The starting design was a nanobody set against a DUF4365 domain-containing protein from Mycobacteriales, which it met with both its CDR loops and its framework.

Target: MSRLGLGVDGAKSRYSQAYLSAVCSQSGHTLQEGRQDEDCWAVDTTVDLTAAPVLVQLKCTSSPKGKRKGDYRIPLKAHWVDSWSTKMVPVYVMLVVVPTLQDEWIEQAGEQTVHRTHAYWERFDPKRHKKAIVLPRSQRFQASTLKTWEMQLNDVFAGGAV

Starting nanobody: DVQLVESGGGLVQAGGSLRLSCAASGFTFSKYNMYWGRQAPGKGREWVSGIEGKGGYTAYASSVKGRFTISRDNAKNTLYLQMNNLKPEDTALYYCVKPPDEGLNFYNAAGGGLYWGQGTQVTVSS

Predicted starting complex, target first:
């Protein structure tokens, strides 16, 4: 915990944004941080892709609910679904997972820094994702993920002739 | 049949303004979010701006924010794009774009089915 004004939930929120920013930098993508929602759970971050910006809704946790050998299941509040359904650009949901002990989030050994972090994502679809969204374990967020998002957008635009 | 007919393009000097229109027919216009897209020479298509069916939300690509204004007139089934302070980089074929589903965001159309008009050419000279 931080004695200097951030509780653990505030620290998780800021760390998840920092992690996303670091991976986006590695992939050469810019982003704009949104303000934190009152839930501290959902954070609107805009990531610039070639064809369009996308929104990333972040959650950071150390003990994700519903975790099993399979995929991650994130329960959705109705007002999140309502808000995300009105966005004019694609929305991606991301779960960032860190160790329980905050002091273990970042490990420094020699001249290297290790983020003890992994993240998973899924593209929000208001027709499918009403009460929950499932984040496949096969969809781990990393620098190559931004290429996947670029391809998804290119497919939409390439198939759009009248 | 869905029809999207863009107009209002042309040649304009840098710093100038143009207003694009899109006449829509073949669907209940007010129930659909609508978008403008563009394609510059030698480049892929890009999203420019979007507006909610009831006109509440608007959103813009960072490259045009503050210069372009999307609007709609649901009584006339018409979508507009006011383009101010035009730059040579804005030179492109501009398209009116309709998603396949009512009341859903742009992302819902990612499985295909976006309807693009024929486009109207905007050319900005330096």
């Amino acid at each position: 915990m931080s004695r200097l004004g951030l509780g653990v939930d505030g620290a998780k929120s800021r760390y998840s944004q920092a992690y996303l920013s670091a991976v986006c930098s590695q992939s050469g993508h810019t982003l704009q941080e949104g303000r934190q929602d009152e839930d501290c759970w959902a954070v609107d971050t805009t990531v610039d892709l070639t064809a369009a910006p996308v929104l990333v809704q972040l959650k950071c946790t150390s003990s994700p609910k519903g975790k099993r050998k399979g995929d991650y299941r994130i329960p959705l509040k109705a007002h999140w679904v309502d808000s995300w359904s009105t966005k004019m650009v694609p929305v991606y949901v991301m779960l960032v997972v860190v160790p329980t002990l905050q002091d273990e989030w970042i490990e420094q050994a020699g001249e290297q820094t290790v983020h003890r972090t992994h993240a998973y994502w899924e593209r929000f679809d208001p027709k499918r994702h009403k009460k929950a969204i499932v984040l496949p374990r096969s969809q781990r967020f990393q620098a190559s993920t931004l290429k996947t998002w670029e391809m998804q957008l290119n497919d939409v635009f390439a198939g759009g002739a009248v | 049949d869905v029809q999207l007919v863009e107009s209002g393009g042309g040649l304009v000097q840098a710093g100038g303004s143009l207003r694009l229109s899109c006449a829509a027919s073949g669907f209940t216009f007010s129930k659909y979010n609508m978008y403008w897209g563009r394609q510059a020479p030698g480049k892929g298509r890009e999203w420019v701006s979007g507006i909610e069916g009831k006109g509440g939300y608007t959103a813009y690509a960072s490259s045009v924010k503050g210069r372009f204004t999307i609007s709609r007139d649901n009584a006339k089934n018409t979508l507009y794009l006011q383009m101010n302070n035009l730059k040579p980089e804005d030179t492109a074929l501009y398209y009116c774009v309709k998603p396949p589903d009512e009341g859903l965001n742009f992302y819902n159309a990612a499985g295909g089915g976006l309807y693009w008009g024929q486009g109207t050419q905007v050319t900005v000279s330096s």

Residues are numbered sequentially along each chain, not by an antibody scheme. From CDR1, N33 and Y35 rested against target M88. Framework residues R45, W47 and W116 gathered around target F157, with W47 also covering target A52, P53 and V89. In CDR3, L104 through N108 spread across target K87, P90, P126, K127, V156 and F157. All structures and outcomes here were computed rather than measured, with changes in binding reflecting how a structure prediction model rated each interface.

Each trial modified the best design so far, called the reference, and was compared with it.

Trial 1 made Y107L in CDR3, where the tyrosine lay against target P90. Predicted binding was about the same, and the starting design remained the reference. The leucine kept P90 and added target R123 and V156, while binder F106 reached target L153. The aromatic ring seemed dispensable, but touching more residues did not in itself bring an improvement.

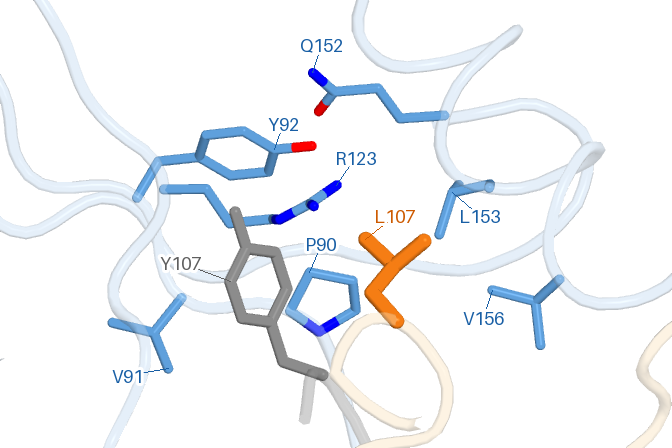
Y107L near target P90, R123 and V156, with the old side chain in gray, the new one in orange and target residues in blue. Each close-up shows one of several predicted models, with close polar atoms joined by dashes; the discussion ignores those that don't recur across predictions.

Trial 2 combined L104D+N105E in CDR3, where the leucine contacted target P126 and K127 and the asparagine contacted target K87. The variant was a far poorer predicted binder and was dropped. It could not be placed reliably on the target. Acids near lysines can look attractive, but the cost of stripping water from two carboxylates may have outweighed any attraction. Neither substitution could be blamed individually.

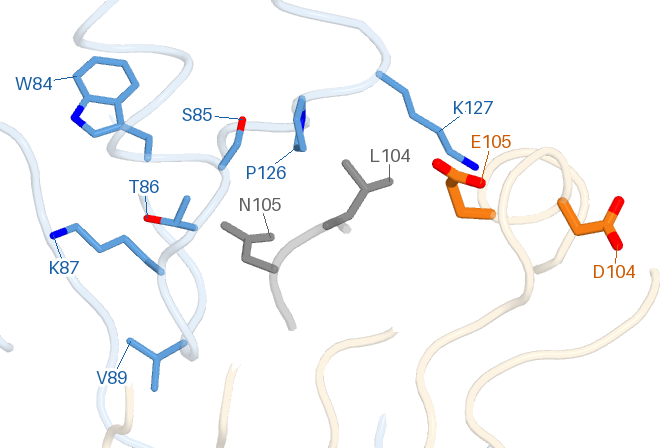
L104D+N105E overlaid on the reference pose, near target K87, P126 and K127.

Trial 3 introduced G50R in CDR2, at a glycine that only grazed target M88. A far poorer predicted binder resulted, and the glycine stayed. No dependable binding arrangement emerged. Glycine can occupy places with no room for a side chain, so a long, charged arginine may have crowded the region around M88.

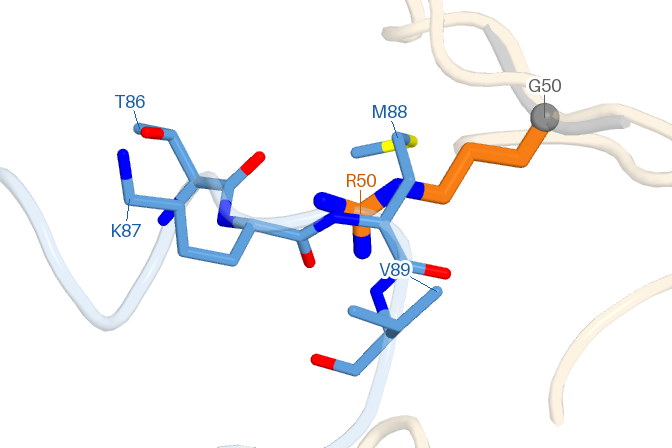
G50R overlaid on the reference pose, near target K87, M88 and V89.

Trial 4 paired G103R+Y107M in CDR3. The glycine had brushed target S85, and the tyrosine had rested on target P90. Together they gave a better predicted binder, which became the reference. The arginine lay against target P126, although near the like charge of target K130, and the methionine contacted target P90, R123, Q152 and L153. A flexible, nonpolar side chain plausibly suited this uneven patch, but neither substitution was tested alone, so the credit belonged to the pair.

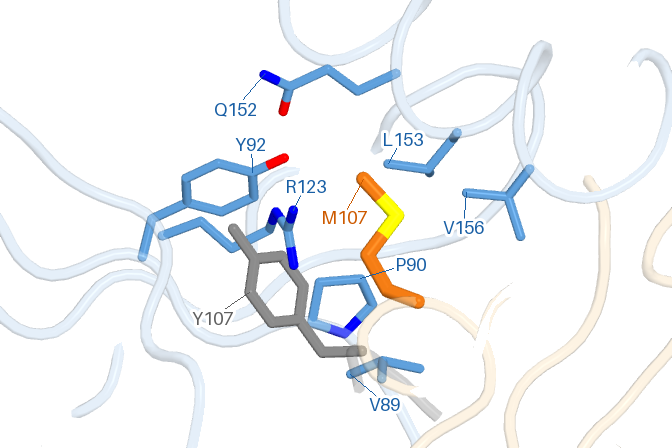
Y107M among target P90, R123, Q152 and L153.

Trial 5 made G50F, again at the glycine just within reach of target M88. This was a much poorer predicted binder than the reference and was discarded. Its placement was too uncertain to assign contacts. Since a charged and an aromatic side chain had both fared badly here, bulk was the likeliest shared problem.

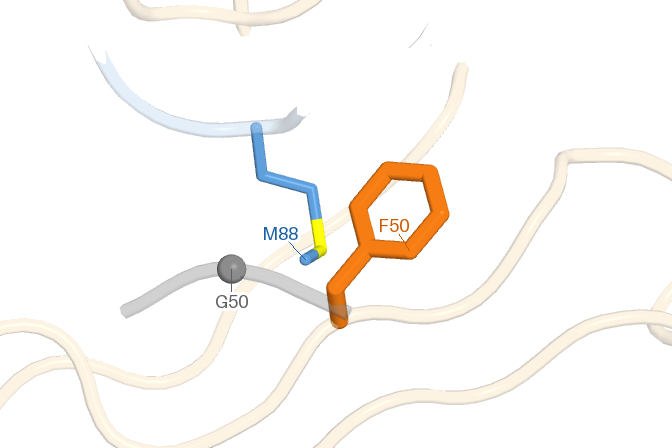
G50F beside target M88.

Trial 6 tested E52L+N108R. The glutamate, in CDR2, leaned on target M88, and the asparagine, in CDR3, formed a hydrogen bond with target R123. The pair produced a far poorer predicted binder and was not kept. The modelled complex was unreliable. Replacing a hydrogen-bond partner of R123 with another arginine could have caused repulsion, though a contribution from E52L could not be excluded.

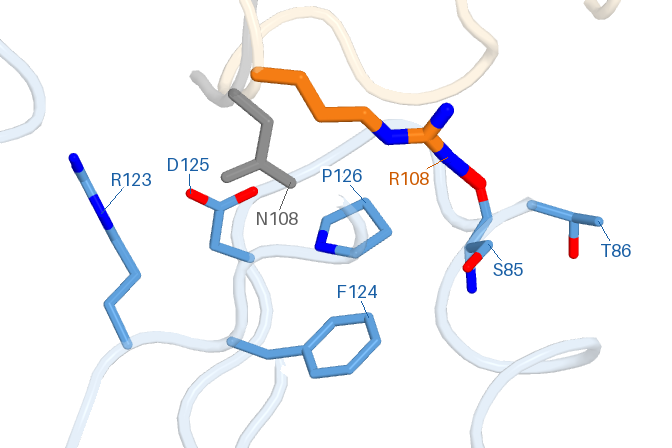
N108R near target R123, D125 and P126.

Trial 7 introduced A59T in CDR2, where the alanine touched target P53 and M88. The variant was a poorer predicted binder, so the reference stood. The threonine contacted target M88 and V89 but no longer P53. Elsewhere, binder L114 gained target V156 and binder R103 lost target P126. A branched, partly polar side chain may have fitted this nonpolar spot less well than a methyl group.

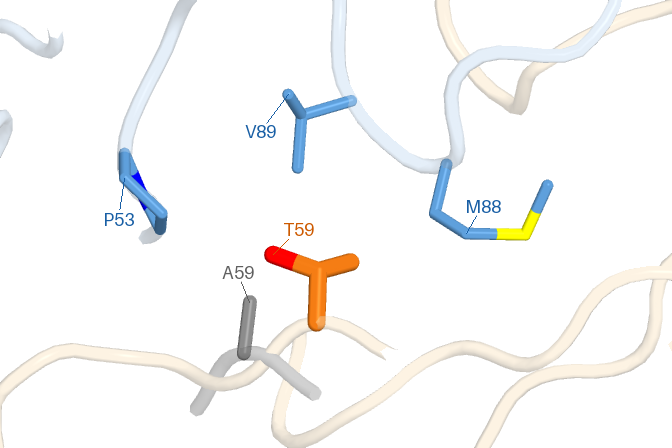
A59T beside target P53, M88 and V89.

Trial 8 made A110Y+G112A in CDR3, at residues that lightly touched target V156 and V162, respectively. Predicted binding was essentially unchanged, and neither substitution was retained. The new residues found no lasting target contact, while binder A59 lost target M88 and binder R103 lost target P126. Both substituted positions probably lay at the rim, where added bulk was tolerated but of little use.

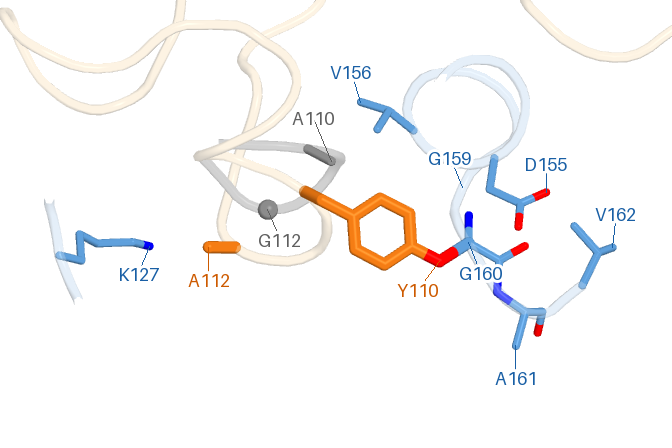
A110Y+G112A near target V156, A161 and V162.

Trial 9 tested Y35W in CDR1. The tyrosine both pressed against target M88 and hydrogen-bonded to its backbone. The result was a comparable predicted binder, leaving the reference in place. The tryptophan only skimmed target M88 and F157, and binder R103 again left target P126. The contacts did not explain why these losses cost so little, but the hydrogen bond appeared nonessential.

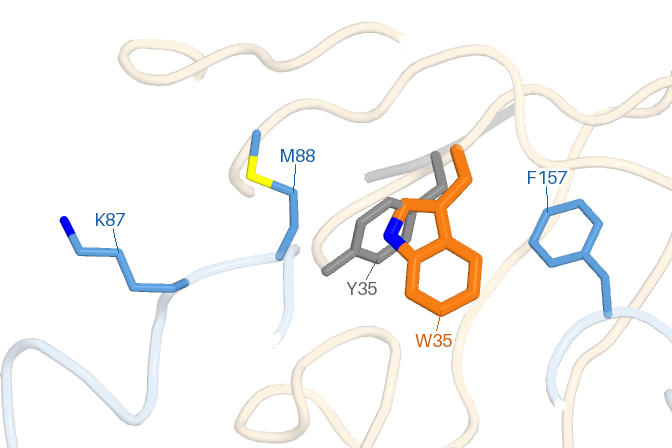
Y35W near target K87, M88 and F157.

Trial 10 made Y57E in CDR2, where the tyrosine had marginal contact with target M88. This yielded a better predicted binder and was carried into the reference. The glutamate settled against M88, although binder N33 lost a hydrogen bond to the backbone of target T86 and binder R103 lost target P126. The slimmer side chain may have fitted beside the methionine more easily. No salt bridge appeared, so the contacts offered no evidence that the charge was responsible.

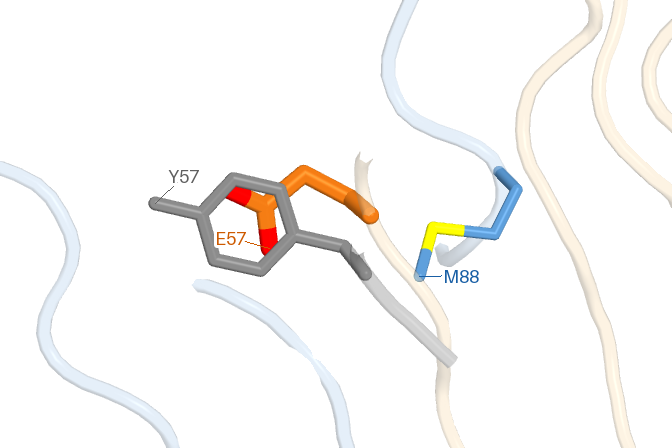
Y57E beside target M88.

Trial 11 introduced E52I, replacing a CDR2 glutamate that lay against target M88. It was a poorer predicted binder and was set aside. The isoleucine still contacted M88. Binder W47 gained a backbone-to-backbone hydrogen bond with target A51, while binder N105 lost its bond to the backbone of target K87. That exchange did not clearly account for the decline, but a more hydrophobic neighbor for M88 was evidently no automatic benefit.

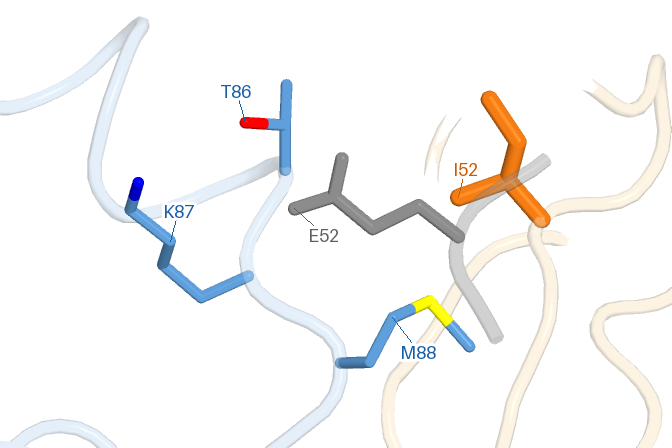
E52I near target T86, K87 and M88.

Trial 12 tested D101Q in CDR3, at an aspartate that scarcely reached target K127. The variant was neither a better nor a poorer predicted binder, and the aspartate stayed. The glutamine formed a hydrogen bond with K127. Such bonds often add little at a surface, where water competes for both partners, and that may have applied here.

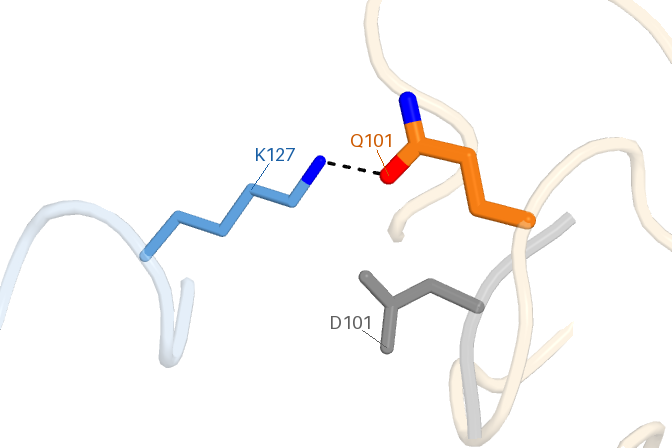
D101Q beside target K127.

Trial 13 made L104G in CDR3, removing a side chain that rested on target K127. A better predicted binder emerged and became the reference. The glycine only brushed target S85, K87 and M88, but the framework engaged more closely: R45 hydrogen-bonded to the backbone of target F157, E46 met target A51, and W47 formed a backbone-to-backbone bond with that alanine. Binder Y35 and N105 lost their bonds to the backbones of target M88 and K87, respectively. A less bulky, more flexible loop may have let the whole nanobody reseat itself.

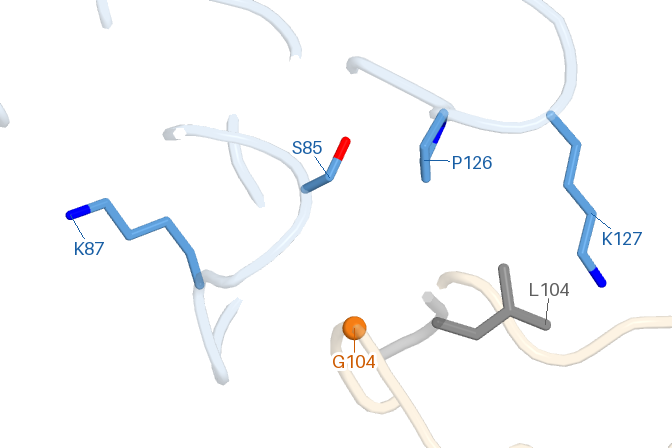
L104G near target S85, K87, P126 and K127.

Trial 14 combined P100A+D101Q in CDR3. The proline had no persistent target contact, while the aspartate now formed a salt bridge with target K127. Predicted binding stayed about level, and the reference was kept. Neither new residue held a target contact. Binder M107 also lost a backbone hydrogen bond with target R123, and binder W116 lost target G160. The contacts did not explain this tolerance, though both trials with glutamine suggested that binder position 101 did not need a charge.

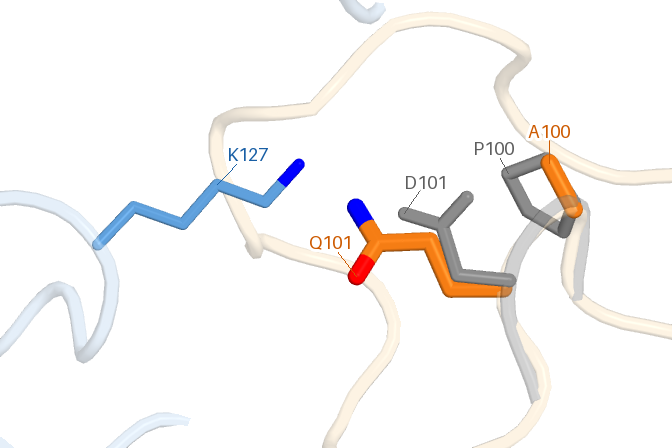
P100A+D101Q near target K127.

Trial 15 repeated E52I on the newer reference, in which the glutamate only grazed target T86 and M88. This time it gave a similar predicted binder, and it was not adopted. The isoleucine sat against M88. The glutamate may have mattered less after L104G, an example of how a substitution's effect can depend on the design that receives it.

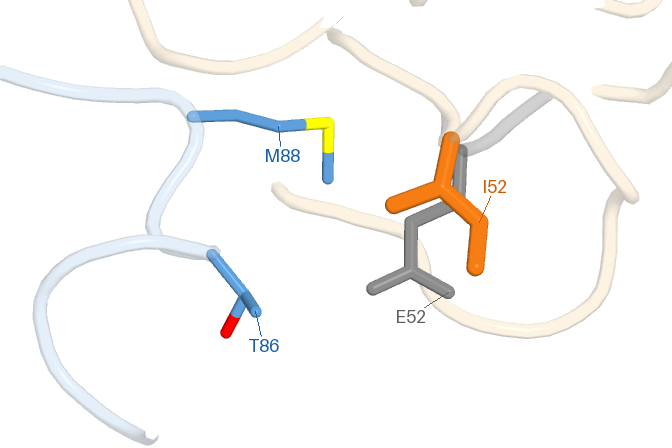
E52I near target T86 and M88.

The best design overall was the reference from trial 13. It carried Y57E+G103R+L104G+Y107M and was a far better predicted binder than the start, with a confidently modelled interface.

Final nanobody: DVQLVESGGGLVQAGGSLRLSCAASGFTFSKYNMYWGRQAPGKGREWVSGIEGKGGETAYASSVKGRFTISRDNAKNTLYLQMNNLKPEDTALYYCVKPPDERGNFMNAAGGGLYWGQGTQVTVSS

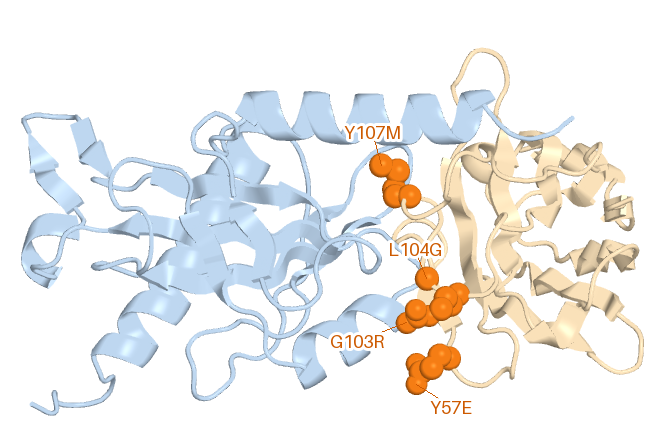
The whole final complex, with the target in pale blue, the binder in pale orange and the side chains that differ from the start as orange spheres.

The predictions favored a binder that covered two largely nonpolar target regions, M88 to P90 and the helical face bearing L153, V156 and F157. Binder F106 and M107 spanned them with an aromatic ring and a flexible hydrophobic chain. Binder W47, L114 and W116 supplied large nonpolar side chains around target F157, and binder N33, Y35 and N105 surrounded target M88. Hydrogen bonds from binder R45, W47, N105 and L114 to the target backbone, and from binder S62 to target D48, supplemented this packing. Many of these positions were never varied, so their importance was inferred from contacts alone.

Among the binder positions tested, the predictions favored glycine at 50 and 104, alanine at 59, glutamate at 57, and R103 together with M107. They argued against bulk at 50, threonine at 59, and the pairs L104D+N105E and E52L+N108R. Isoleucine at 52 was at best neutral, and larger side chains at 35, 110 and 112 brought no predicted gain.